A tryptophan sits on the surface of this pyrin domain-containing protein from Toxicofera, offering a binder a broad aromatic ring to lie against. Around it are a phenylalanine, a histidine, a tyrosine and several polar side chains.

The target sequence, possibly one domain of the protein, is: MEELQESLEDVLLFALDDLHGEDFKRFKNKLHFSYLEGKDPIPWSKLKNANTLDVLQLLLEVYGEQGAQDATVKVLRAINMRDSASRLQKWN

The starting design, a 92-residue minibinder that meets the site with its fourth and fifth helices, is: SSNLSEEAVEALRDPKKRRRVAREMIERGLLASKEDLKELAKEALRRGFSKDDVGEVGEALLIIARRKGNERLAAEAADVFQEAMERLDAAQ

Predicted starting complex, target first:
Amino acid sequence: MEELQESLEDVLLFALDDLHGEDFKRFKNKLHFSYLEGKDPIPWSKLKNANTLDVLQLLLEVYGEQGAQDATVKVLRAINMRDSASRLQKWN
Amino acid sequence: SSNLSEEAVEALRDPKKRRRVAREMIERGLLASKEDLKELAKEALRRGFSKDDVGEVGEALLIIARRKGNERLAAEAADVFQEAMERLDAAQ
């Protein structure tokens, strides 16, 4: 059986799903206040009730594929999830 | 107060008044320093602002500061209000 090939969306979703409880809350808080790619923050109204899939879709809509990866890495580092950030940054 | 008035701080809880009051506070020099921002956040927490209210206040301040070209105030507002949100998360 061949191994499944992962898309960027799959890898991002996996990284977000790996954020449990308080870490996911911290991710959303930090993302909300992050000034990334010269864009205004993602509104709190969109993030407050967002699950991991919702956050993934917001990241892709606002930043595009490369931008979403970069933004996720930056926020993961900012909340001290360094291993997750490094694994994501090395994906390709 | 001369200083943040109780009425002005409470108005930040109201979505209909928030942006105008936040803008007036910044324009009147009431939120000129990080210490001023910390006092606002402390008062909001003392008054029982929800995490959502704190997030929306921080968003308004950040956006207004940036539109006025005050990147330092925007960054300080982001830092102070992200911390306030995290303190509310930790309290639950």

All structures and binding effects here, however plausible, are predictions rather than measurements. Each variant is made from, and compared with, the best design so far, called the parent.

## Variant 1: E59L

With E59L, in helix 4, predicted binding is much weaker. The parent's glutamate rests against target H32 and hydrogen-bonds to the backbone of target W44. Leucine cannot make that bond, which may be why the model finds no reliable placement for the variant.

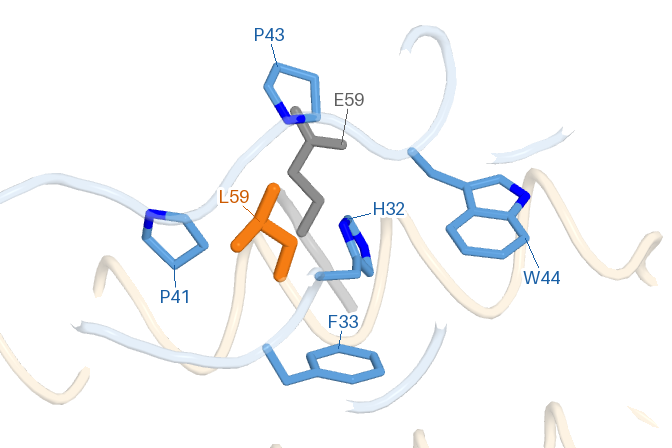
E59L, with the old side chain gray, the new one orange, and target H32, F33, P41, P43 and W44 blue. Dashes in these pictures mark polar contacts in a single prediction; the discussion ignores those that don't recur across predictions.

## Variant 2: M85Q

M85Q, in helix 5, is predicted to destabilize the complex greatly. Methionine lies against target N29, F33 and W44, while the variant's binding geometry is uncertain. A polar amide is probably a poor substitute for a flexible, nonpolar chain beside two aromatic rings.

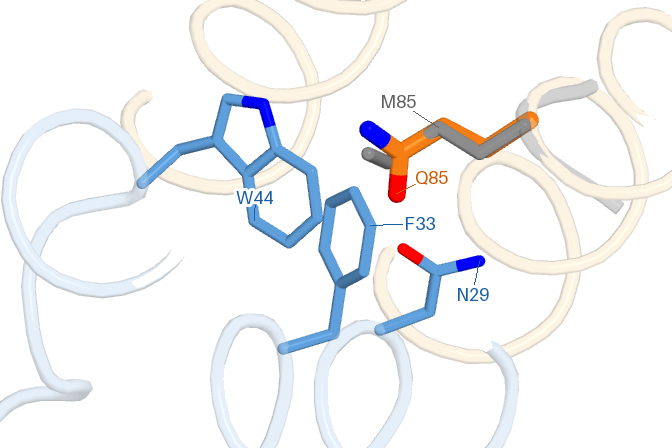
M85Q with target N29, F33 and W44.

## Variant 3: R66T

The helix 4 variant R66T is expected to be a weaker binder. Threonine touches target Y35, as arginine does, but binder L62 loses contact with target P41, and binder M85 with target N29. The short, branched side chain may make the binder sit differently.

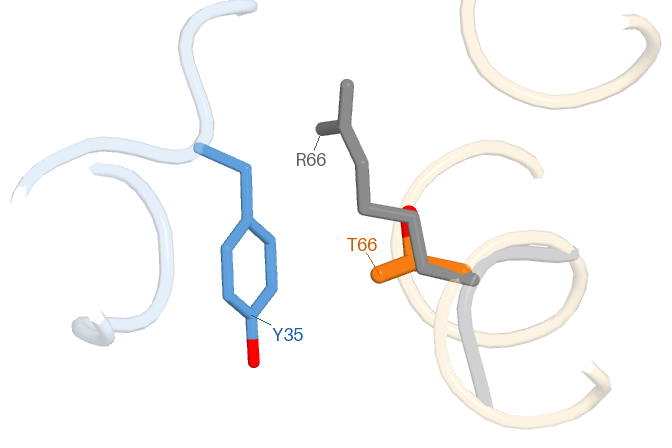
R66T beside target Y35, with the old binder laid onto the new pose.

## Variant 4: R66K

R66K leaves predicted binding about the same, and the parent is retained. Lysine also lies against target Y35. Taken with the threonine result, this suggests that a long, positively charged side chain suits the position.

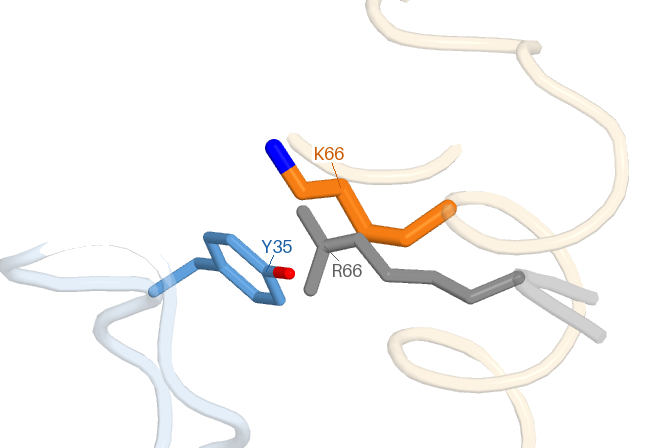
R66K beside target Y35.

## Variant 5: E59K

By the model, the E59K variant is far less likely to bind. No dependable structure emerges. Lysine reverses the charge and cannot accept a hydrogen bond, so it presumably forfeits glutamate's link to the backbone of target W44.

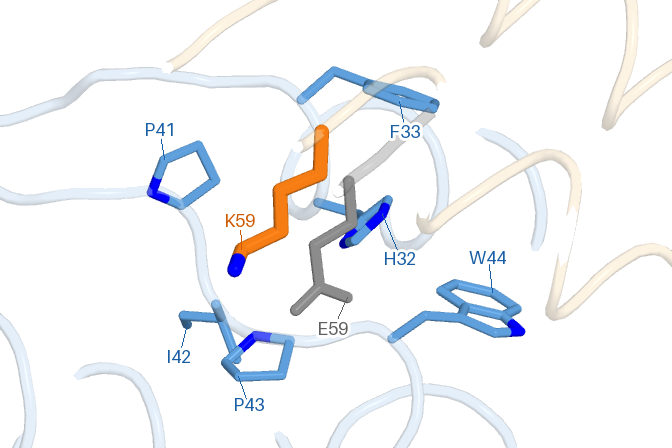
E59K with target H32, F33 and P41 through W44.

## Variant 6: A78E

The predicted effect of A78E, in helix 5, is strongly negative. Alanine's methyl group sits against target F33. The variant cannot be placed with confidence, but a larger, charged group plausibly fits badly next to that ring.

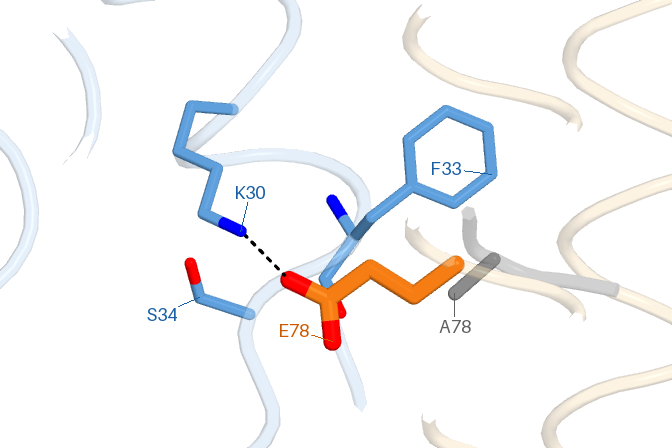
A78E with target K30, F33 and S34.

## Variant 7: D89Y

D89Y, near the end of helix 5, gives much weaker predicted binding. Aspartate touches target K25 and hydrogen-bonds to target N29. Tyrosine may be too bulky to preserve this arrangement, although the model offers no trustworthy structure to show it.

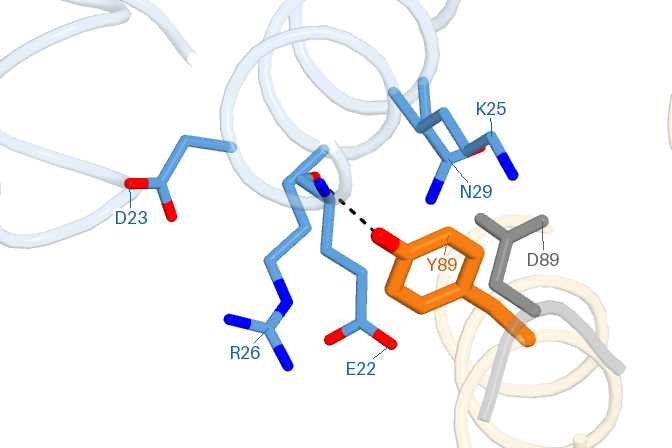
D89Y with target E22, D23, K25, R26 and N29.

## Variant 8: A74Q

A74Q, in helix 5, is predicted to stabilize the complex, and the variant becomes the parent. Alanine has no steady contact with the target, whereas the longer glutamine just grazes target Y35. Binder L62 meanwhile loses its contact with target P41. The added reach may help, but so light a touch does not fully explain the gain.

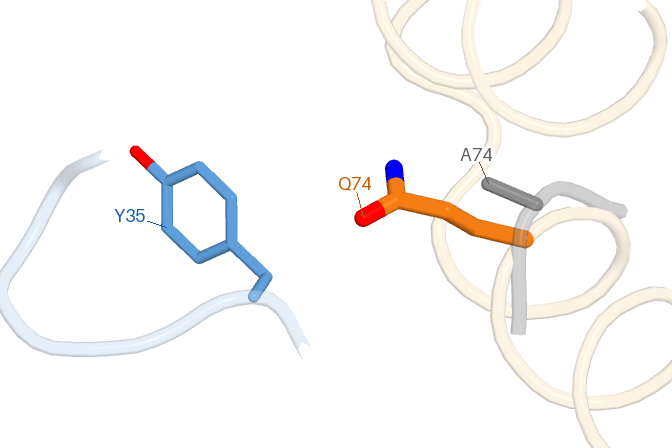
A74Q beside target Y35.

## Variant 9: G55A/A60V

With G55A/A60V, both in helix 4, predicted binding is stronger, and the pair is carried forward. Position 55 keeps its backbone hydrogen bond to target H32, and its new methyl group meets target W44. Position 60 has no steady target contact before or after. Covering the tryptophan could help, as could alanine's greater preference for helices than glycine, but neither substitution is tested alone.

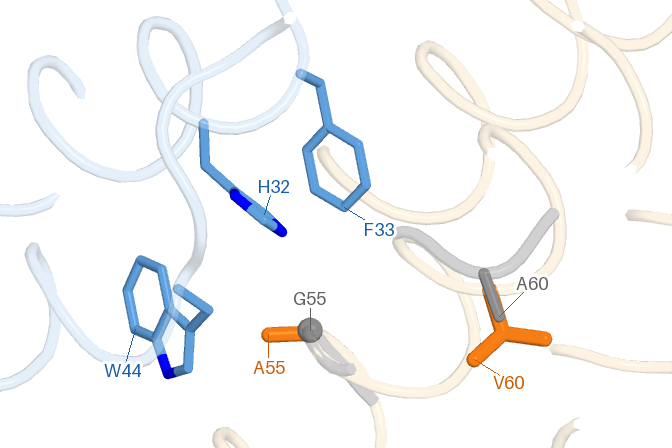
G55A/A60V with target H32, F33 and W44.

## Variant 10: E59Q

The E59Q variant is expected to be a much weaker binder. Glutamine, nearly identical to glutamate in shape, still touches target H32, but the hydrogen bond to the backbone of target W44 disappears. This points to the carboxylate, a stronger acceptor than the amide, as the useful feature.

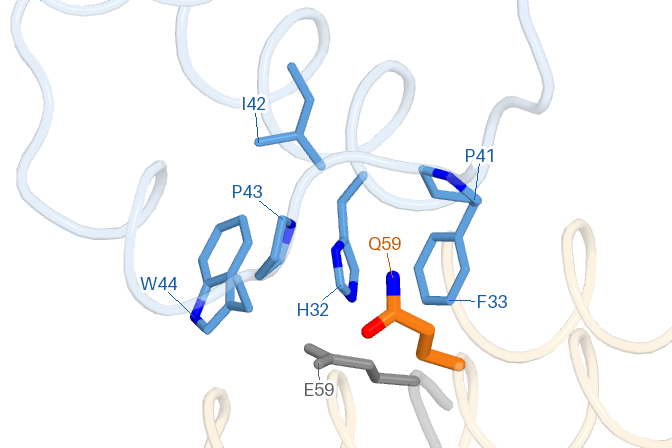
E59Q with target H32, F33 and P41 through W44.

## Variant 11: D89S

For D89S the predicted effect is strongly negative. Serine only brushes target E22, K25 and N29, and target N29 loses its hydrogen bonds to both position 89 and binder K51. Since a small side chain fares poorly too, tyrosine's bulk is unlikely to be the whole story: aspartate's reach and charge probably matter.

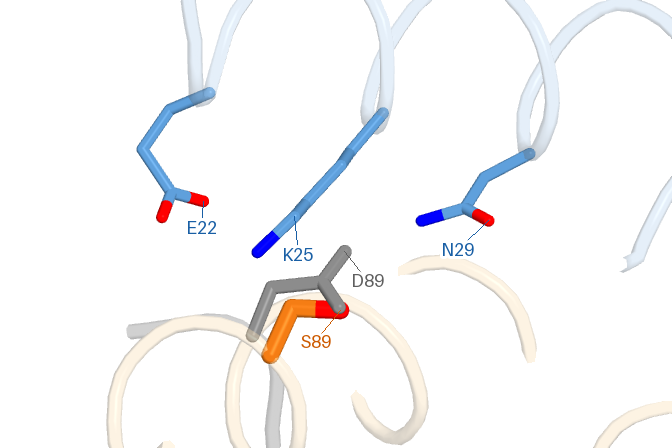
D89S with target E22, K25 and N29.

## Variant 12: A78R

A78R makes the design less likely to bind, by the model. Arginine preserves the contact with target F33, so the contacts leave the decline unexplained. The penalty is milder than glutamate's, but both results suggest a preference for a small, uncharged residue.

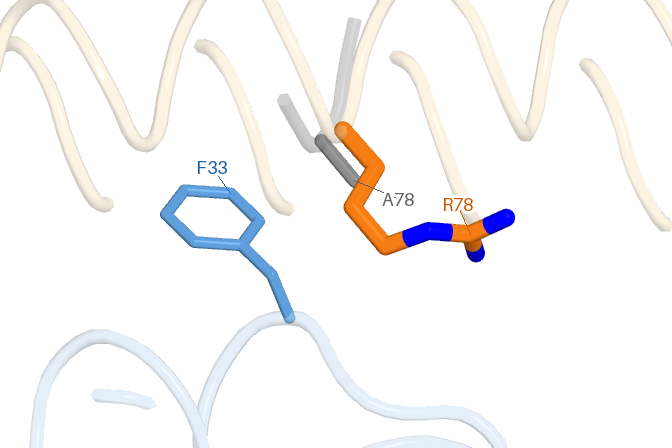
A78R beside target F33.

## Variant 13: E59R/Q82E

Together, E59R/Q82E are predicted to destabilize the complex. Arginine lies against target H32, P41 and P43, and bonds to the backbone of P41 instead of W44. In helix 5, E82 still touches target K30 and F33, loses N29 and gains a salt bridge to K30.

The changes spread. Binder E56 picks up a bond to the target W44 backbone, and binder A55 and I63 reach target H32 and D40, respectively. Binder K51 loses its bond to target N29, binder R66 its salt bridge to target D40, and binder A78 its contact with target F33. The new contacts may partly offset these losses, but the two substitutions cannot be judged separately.

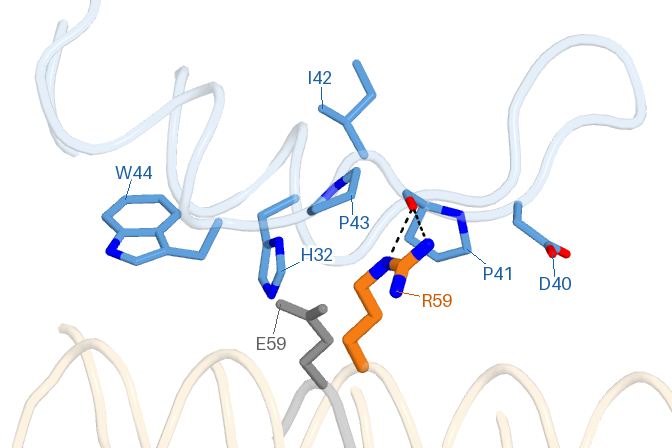
E59R with target H32 and D40 through W44.

## Variant 14: F81V

Predicted binding is far weaker with F81V, in helix 5. The parent's phenylalanine meets target F33, ring against ring. The variant has no well-defined bound position, perhaps because valine is too short to cover that surface.

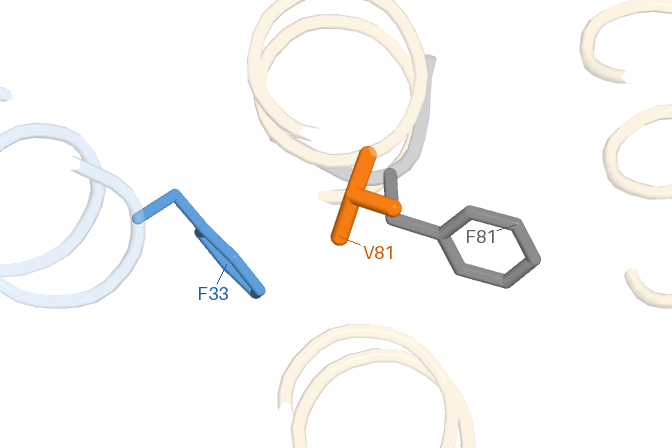
F81V beside target F33.

## Variant 15: E86D

E86D, in helix 5, is expected to give a stronger binder and is kept in the parent. Glutamate forms a salt bridge with target R26; aspartate, one methylene shorter, hydrogen-bonds to target N29 instead. It thus joins binder K51 and D89 around the same asparagine, a network that may be worth more than a bridge between two flexible side chains.

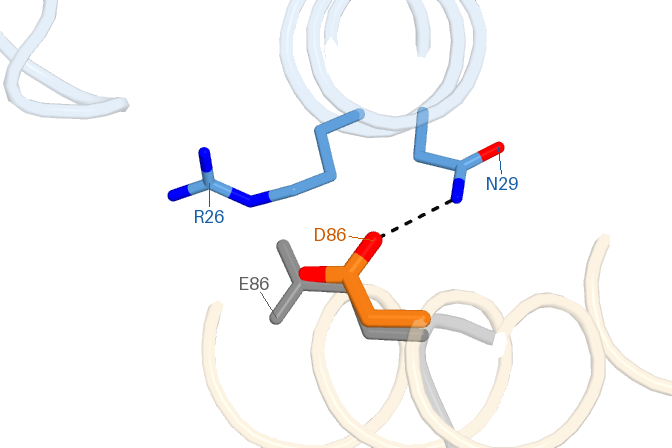
E86D with target R26 and N29.

## Variant 16: E59W/D89E

By the model, E59W/D89E is much less likely to bind. Tryptophan spreads over target H32, P41, I42 and P43 but lacks the bond to the W44 backbone. Binder E89 still touches target K25, but loses the bond to N29 and approaches the like-charged target E22.

Binder A78 also leaves target F33. A new salt bridge from binder D52 to target K48 and a backbone hydrogen bond from binder L62 to target Y35 apparently cannot compensate. Either substitution, or both, could be responsible.

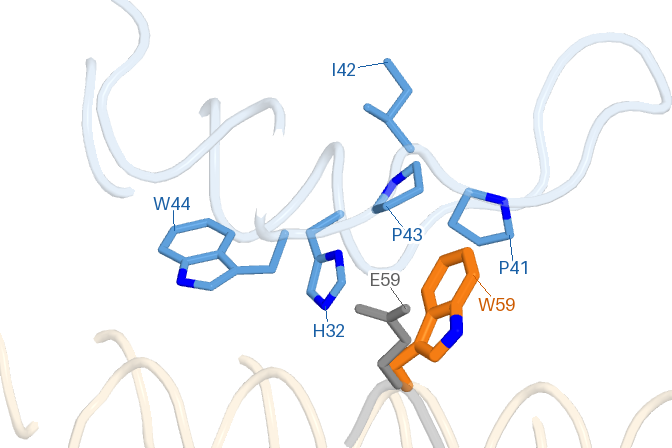
E59W with target H32 and P41 through W44.

## Variant 17: L62A/F81L

L62A/F81L has a large negative predicted effect. In the parent, both side chains lie against target F33, from helices 4 and 5 respectively. L81 maintains contact, while A62 leaves the ring and only skims target Y35. Thinner nonpolar cover around F33 is a likely cause, though each substitution's share is unknown.

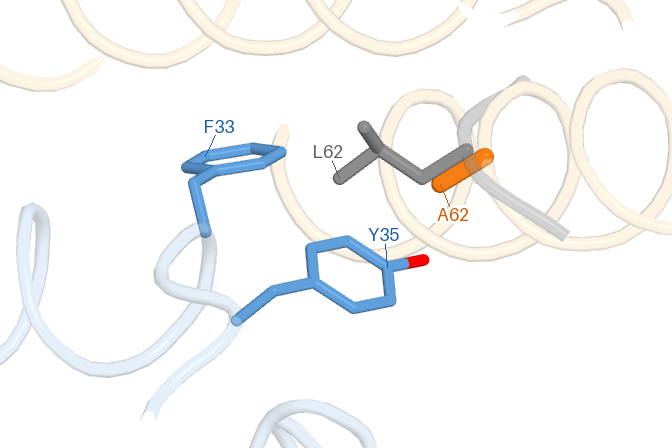
L62A with target F33 and Y35.

## What the target asks of a binder

The best design overall carries G55A/A60V/A74Q/E86D. Its interface is modelled with confidence, and its predicted binding is much stronger than that of the starting design.

Its sequence is: SSNLSEEAVEALRDPKKRRRVAREMIERGLLASKEDLKELAKEALRRGFSKDDVAEVGEVLLIIARRKGNERLQAEAADVFQEAMDRLDAAQ

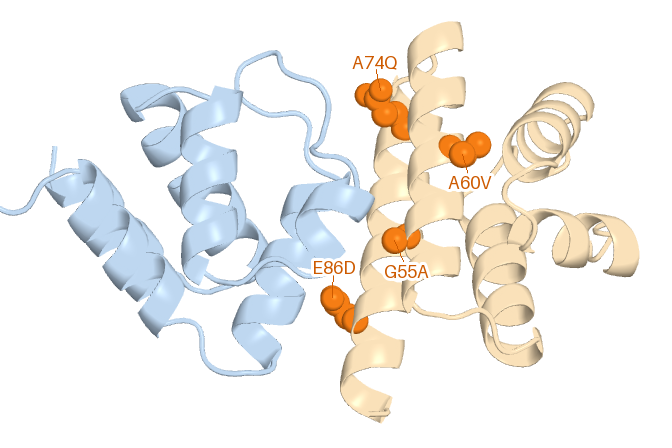
The final complex, with the target pale blue, the binder pale orange and the side chains that differ from the start as orange spheres.

The predictions favor close nonpolar cover for target F33 and W44. Binder L62, A78 and F81 surround F33, M85 spans both rings, and A55, introduced together with V60, joins K51 and D52 against W44. At target Y35, they favor a long basic residue at binder position 66 and glutamine over alanine at 74.

They also favor carboxylates of particular lengths: glutamate at binder position 59 to bond with the target W44 backbone, and aspartates at 86 and 89 to bond with target N29. By the model, the changes to avoid are replacing binder E59 or D89, putting a large charged residue at 78, making 85 polar, and trimming the side chains around target F33.